# A nanobody at the strand edge of a DUF5678 domain

The surface covered by this nanobody was the edge of a β-strand and the largely hydrophobic helices around it, on a DUF5678 domain-containing protein from Vulcanisaeta. All structures here were modelled, and every effect on binding was judged by computation, not measured.

Target sequence: MDRLEDRVKEYVIRYMDPDKFGGKIFVIHDKDIMEFTDLSKARSAAFSMPGISIVIAVPKKDEVDEAFMKFMKLIKGS

Starting nanobody: DVQLVESGGGLVQPGGSLRLSCAYSGSGFRLLIADWYRQAPGKERELVAGIRIGPPGRADSTNYADSVKGRFTISRDSAKNTVYLQMNSLKPEDTAVYYCNALFVGLFVYLNYWGQGTQVTVSS

Folding the sequences together gives this model.
């Protein structure tokens, strides 16, 4: 459990907010953040950059389900 | 941490064999796709072989560049968290730096990770 997993948790807590960012996809590389609405384009951008890219897909407000709530509980509880 | 480490490169004579390894580690994420790319000096990086991890109960699928079909085999060992590229009947034109690219998936998060590369040299 170290730096990358902590970084992912930090970005999830900050950006995984369906009320604010529902339907958006964020690609994080180093400290740069890019915003998309098309997952295919987001993954292509992530693929084009060296090292590690983090891709966060925020569900729309009306798409929030039990799986999402469990995911957020695990992230915040850890 | 999620780590991705290539190994297995080296110098080999034409007709020889090498096995490349792409070892990964980390918790909370599952490997979904692993690809081997290669880049020779002055050339663009090209796809060599890929493996798509099937969900539980479904088989993995693989794909290969035409130039390596029948000579290279991609496989994985989930117990060792490693993807392999078995390279047989090596030719001088296979000389390149080989890179592993891995797509890891969590529930709402993906990680795309490029390895540092391992050199393969095929010469007399």
């Amino acid at each position: 459990m170290d730096r990358l997993e902590d970084r992912v948790k930090e970005y999830v807590i900050r950006y995984m907010d369906p009320d604010k960012f529902g339907g958006k996809i964020f690609v994080i590389h180093d400290k740069d953040i890019m915003e998309f609405t098309d997952l295919s384009k987001a993954r292509s951008a992530a693929f084009s950059m060296p090292g590690i890219s983090i891709v966060i897909a925020v569900p729309k407000k009306d798409e929030v389900d039990e799986a999402f709530m469990k995911f957020m509980k695990l992230i915040k509880g850890s | 941490d999620v780590q991705l480490v290539e190994s297995g490169g080296g110098l080999v004579q034409p007709g020889g064999s090498l096995r490349l390894s792409c070892a990964y580690s980390g918790s909370g994420f599952r490997l979904l796709i692993a690809d081997w790319y290669r880049q020779a000096p002055g050339k663009e990086r090209e796809l060599v072989a890929g493996i798509r991890i099937g969900p539980p109960g479904r088989a993995d699928s693989t794909n290969y560049a035409d130039s390596v079909k029948g000579r290279f085999t991609i496989s994985r060992d989930s117990a060792k968290n490693t993807v392999y590229l078995q390279m047989n009947s090596l030719k001088p034109e296979d000389t390149a730096v080989y890179y592993c690219n891995a797509l890891f998936v969590g529930l709402f998060v993906y990680l795309n990770y490029w390895g540092q590369g391992t050199q393969v040299t095929v010469s007399s």

Residues are numbered sequentially along each chain, not by an antibody scheme. At the start, the binder's CDR3 lay alongside the target strand, with F108, Y110 and N112 making backbone hydrogen bonds to target A57, V55 and S53. Framework W114 continued the pairing at target G51. Each mutant was built on the baseline, the best design up to that point, and compared with it. Mutations always refer to the binder.

## The CDR3 strand

The double mutant L103M and Y113H was predicted to be harmful. In CDR3, L103 had grazed target R43, whereas methionine found no lasting partner. Histidine still lay against target I52, as Y113 had. Its smaller, more polar ring may have covered that hydrophobic side chain less well, although either mutation could have been responsible.

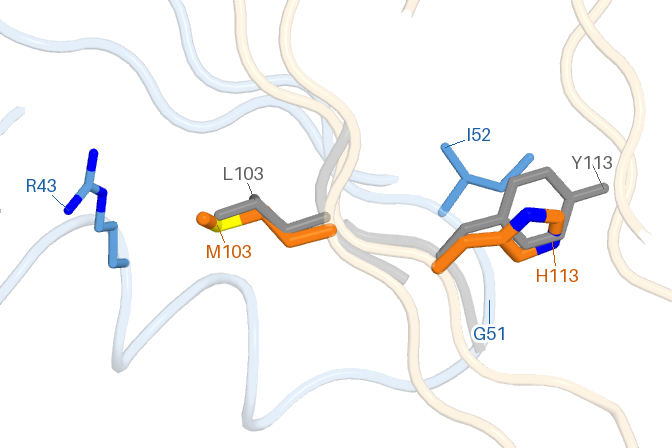
Y113H and L103M near target R43, G51 and I52, with old side chains in gray, new ones in orange and target residues in blue. These views use one predicted model apiece and draw its polar contacts as dashes; the description keeps to bonds found in a majority of the models.

Combining V109W, Y110W and Y113N was predicted to be very harmful. V109 had sat lightly among target V8, V12, I54, V55, I56 and F71, while Y110 rested on target L39 and V55. The mutant could not be placed reliably on the target. Two tryptophans may have crowded the paired strand, and asparagine removed the ring beside target I52.

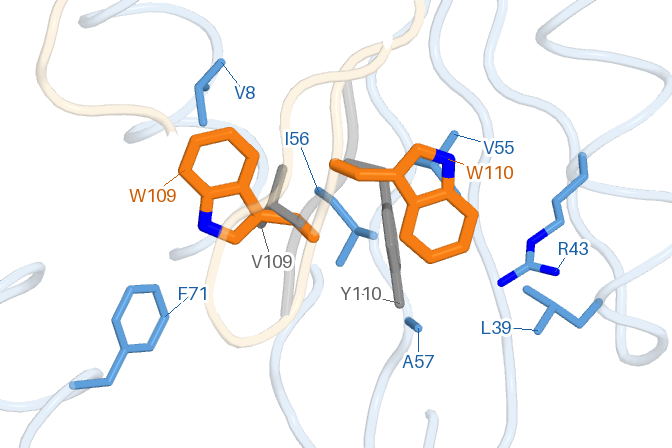
Y110W and V109W among target V8, L39, R43, V55, I56, A57 and F71.

On its own, Y113R was predicted to do severe harm. The tyrosine that had covered target I52 became a flexible, charged side chain, and no dependable complex emerged. A charge was probably a poor partner for this nonpolar spot.

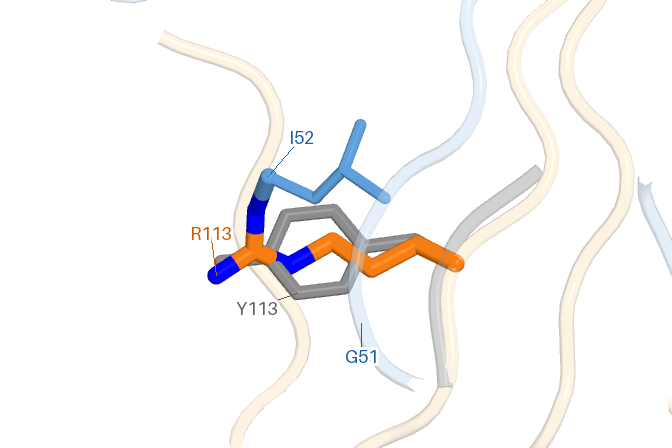
Y113R beside target G51 and I52.

Y113K was likewise predicted to be very harmful, again leaving the binding mode uncertain. Lysine has a long hydrocarbon stem, but apparently it could not replace a flat ring against target I52. Together, the variants at 113 suggested a preference for a large, uncharged aromatic residue.

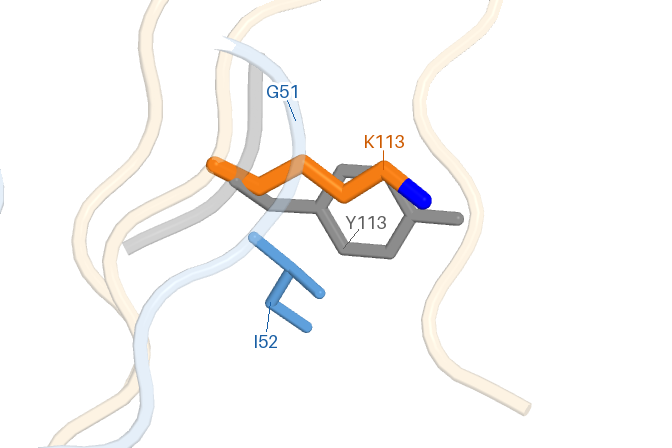
Y113K beside target G51 and I52.

The mutant carrying I33L, L107D and N112I was predicted to be harmless, with no real gain. CDR1 position 33 still brushed target R43, and aspartate at 107 still met target F71. I112 kept the backbone bond to target S53 and the contact with A46, and also reached R43 and V55. Elsewhere, binder V109 gained target V8, while binder D1 lost target L4 and binder F108 lost target M16. Gains and losses may have cancelled, so the baseline was retained.

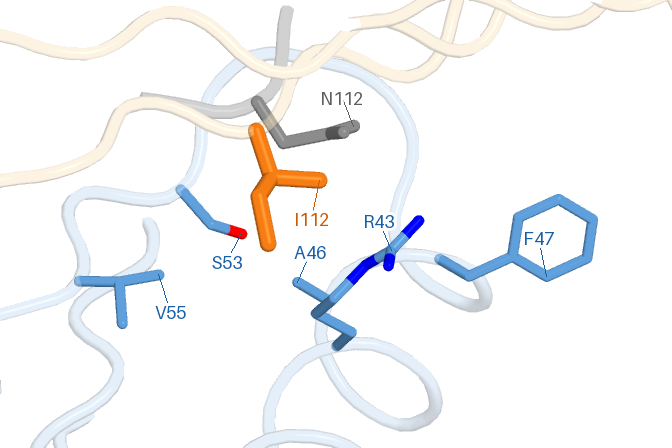
N112I among target R43, A46, F47, S53 and V55.

L107F with L111I was predicted to be helpful, and this mutant became the baseline. Both positions kept their partners, target F71 and I54 respectively, and binder W114 gained target P50. Phenylalanine offers F71 an aromatic neighbour, and β-branched isoleucine favors an extended backbone. Either property could have explained the improvement.

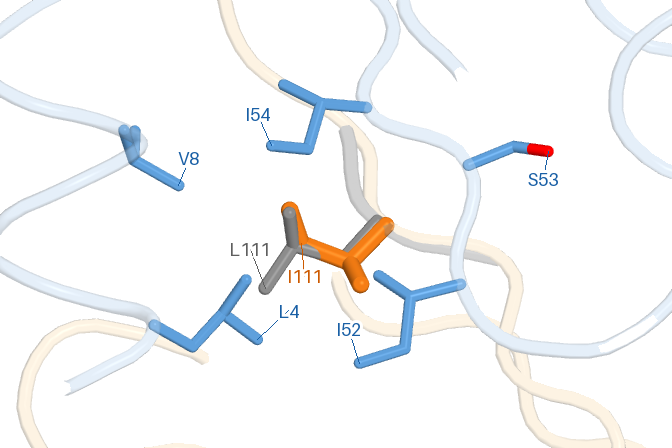
L111I among target L4, V8, I52, S53 and I54.

## CDR1 and the CDR3 tip

Harm was predicted for the combination of S27G, F29I and F107Y. In CDR1, glycine gave up the hydrogen bond from S27 to target E5, and isoleucine failed to hold the contact F29 had made with target V8. Y107 stayed against target F71, but binder N112 lost target A46. A weaker CDR1 hold on the target's first helix was a plausible cause.

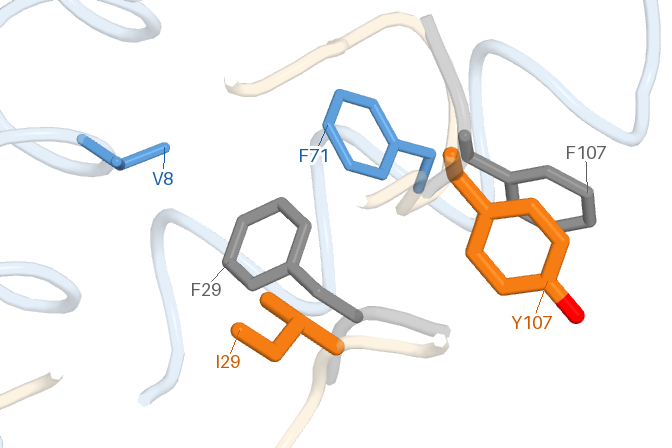
F107Y and F29I with target V8 and F71.

V105R alone was predicted to be harmless but no improvement. Neither valine nor arginine at this CDR3 position engaged the target consistently, which probably explained why a charge was tolerated. Binder W114 lost target P50, and the mutation was not kept at this stage.

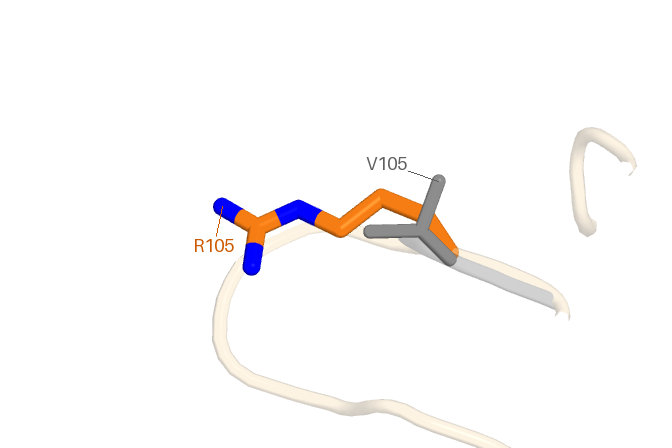
V105R, with no target residue close enough to be drawn.

S27N, F29Y and I111P together were predicted to be highly harmful. The original residues had contacted target E5, V8 and I54, respectively; the mutant had no trustworthy placement. Proline was the likeliest culprit on chemical grounds, since its constrained backbone could distort the strand between the hydrogen bonds of binder Y110 and N112. It was not tested alone.

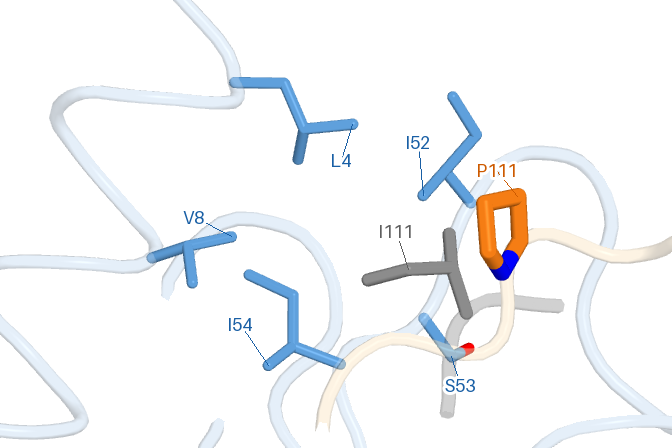
I111P among target L4, V8, I52, S53 and I54.

The prediction for N101D with F108T was also very harmful, and the complex could no longer be modelled with confidence. N101 had lain against target F47, while F108 occupied a hydrophobic patch formed by target M16, P59, F68 and F71. Threonine was presumably too small for that patch, and aspartate would have brought a charge against F47.

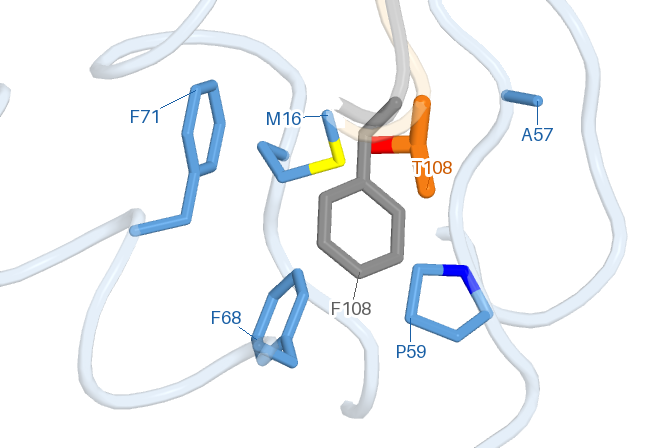
F108T among target M16, A57, P59, F68 and F71.

The triple mutant I53V, F104W and G106R was predicted to be helpful and replaced the baseline. Position 53 in CDR2 and position 104 in CDR3 had no stable target partner before or after. Unlike glycine, R106 reached target F71, where arginine could offer its hydrocarbon stem or a cation–π interaction. Framework residues L4, Y24 and W114 also gained target I52, L4 and M49, respectively. The benefit could not be assigned to one mutation.

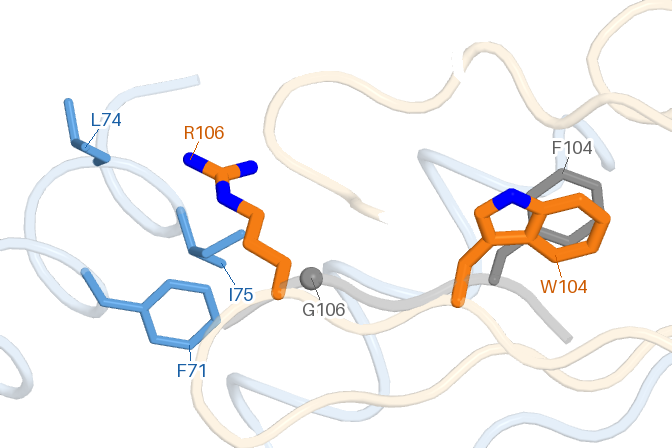
G106R and F104W near target F71, L74 and I75.

Pairing F29W with V105R was predicted to help as well, and both were carried forward. F29 had no longer held target V8 steadily in the baseline, and the larger tryptophan restored that contact. R105 remained without a partner. Its earlier neutrality pointed toward W29 as the useful change, although the background now differed. The gain came despite binder I111, Y113 and W114 losing contact with target I54, I52 and M49, respectively.

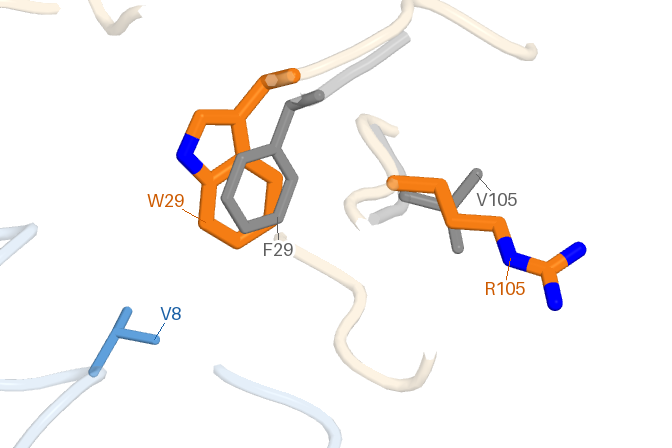
F29W and V105R, shown with target V8.

## Contacts along the flanking helices

F107Y together with N112D was predicted to be strongly harmful. Y107 still touched target F71, and D112 kept both target A46 and the backbone bond to S53. However, binder F108 lost its backbone bond to target A57, and new contacts from binder V2, L103 and V109 evidently did not compensate. The added hydroxyl or the charge may have been costly to bury, disturbing the strand pairing.

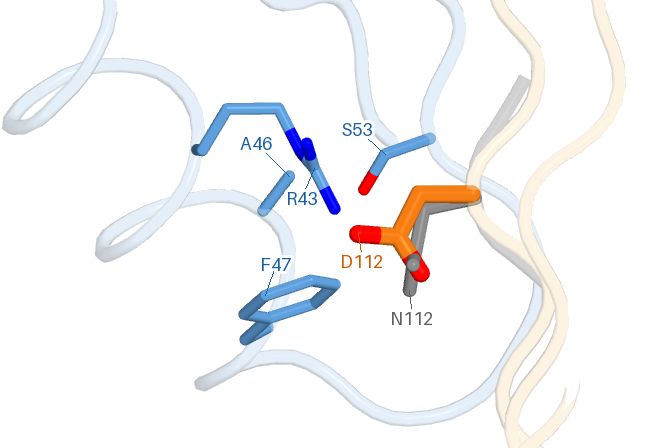
N112D among target R43, A46, F47 and S53.

The single mutation I33T was predicted to be helpful and entered the baseline. Isoleucine had only skimmed target R43, and threonine made no consistent target contact. The binder's N-terminus rearranged: D1 gained a hydrogen bond to the backbone of target E5, at the cost of bringing two negative charges close, and V2 met target L4. Binder L4 and Y24 lost their contacts with target I52 and L4. These exchanges did not clearly explain the improvement.

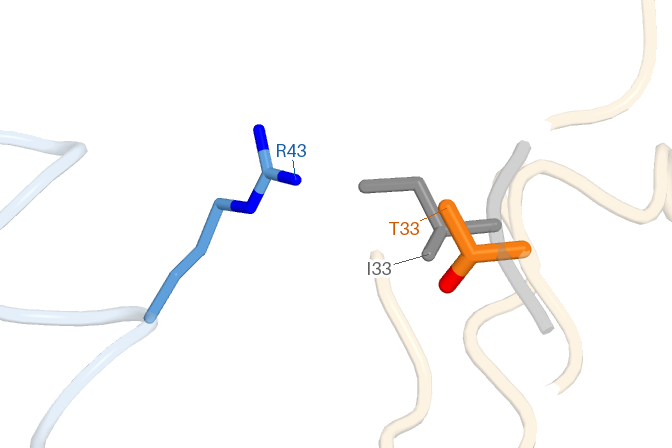
I33T near target R43.

Marked harm was predicted when S27P, W29G and F107L were combined. Proline pressed more closely against target E5 than serine had, but glycine abandoned target V8. Leucine preserved the contact with target F71, while binder V109 lost target I56 and binder W114 lost its packing against target G51. Removing two aromatic rings probably reduced hydrophobic coverage, and proline and glycine may also have reshaped CDR1.

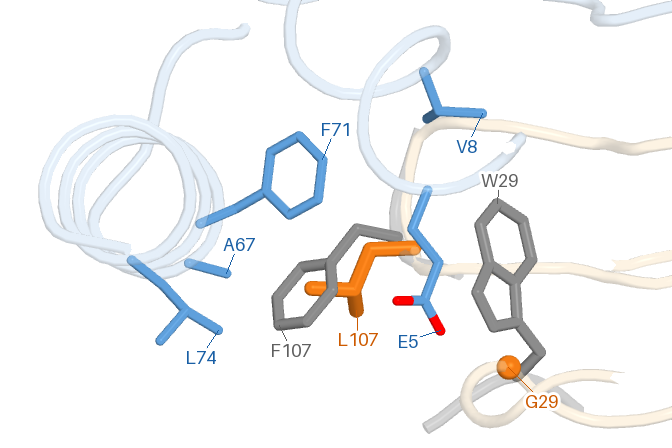
F107L and W29G with target E5, V8, A67, F71 and L74.

R106P was predicted to be very harmful by itself. Arginine touched target F71 only lightly in this baseline, as did proline, so the local contacts explained little. Farther away, binder D1 lost its packing against target L4 and its hydrogen bond to E5. Proline may have forced a turn geometry that glycine and arginine did not, shifting the binder's seating.

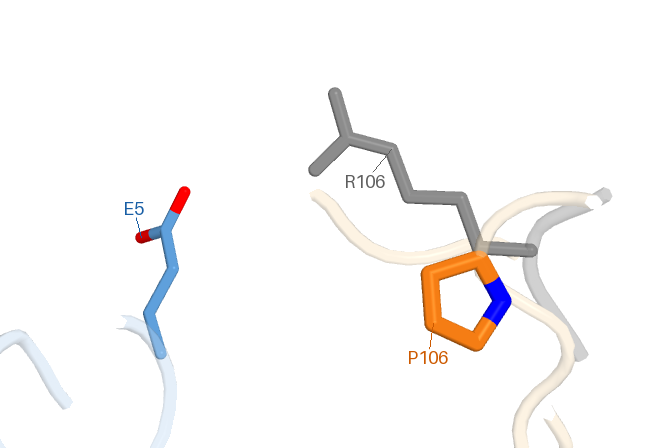
R106P, shown with target E5.

## The interface as a whole

The best design overall was the baseline reached with I33T. It carried F29W, I33T, I53V, F104W, V105R, G106R, L107F and L111I. Its modelled interface was confident, and it was predicted to bind far better than the starting nanobody.

Final nanobody: DVQLVESGGGLVQPGGSLRLSCAYSGSGWRLLTADWYRQAPGKERELVAGIRVGPPGRADSTNYADSVKGRFTISRDSAKNTVYLQMNSLKPEDTAVYYCNALWRRFFVYINYWGQGTQVTVSS

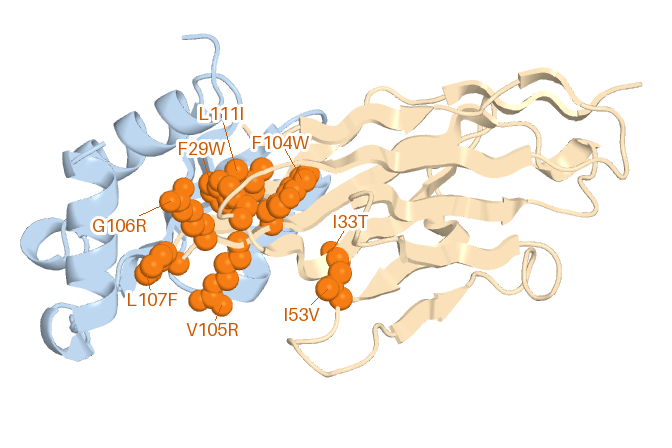
The whole final complex, with the target in pale blue, the binder in pale orange and side chains that differ from the start as orange spheres.

The predictions favored a binder that paired its backbone with target A57, V55, S53 and G51 through positions 108, 110, 112 and 114, and covered the surrounding surface with mostly hydrophobic side chains. In the final model, aromatic F107 and F108 met target F71, with F108 also reaching M16 and F68. Y110 covered target L39 and V55, and Y113 covered target L4 and I52. Compact, β-branched V109 met target V8, I56 and F71, and I111 met target L4. Binder Y37, N101 and W114 surrounded target F47, while a large ring at CDR1 position 29 reached target V8.

The clearest things to avoid, each predicted to be harmful alone, were a positive charge at 113 and proline at 106. Proline at 111, tryptophans at 109 and 110, a small residue at 29 or 108, tyrosine at 107 and aspartate at 101 or 112 were disfavored only in combinations, so those warnings were less certain. Charge was accommodated at the loop tip, at 105 and 106, and a small polar residue was favored over isoleucine at 33.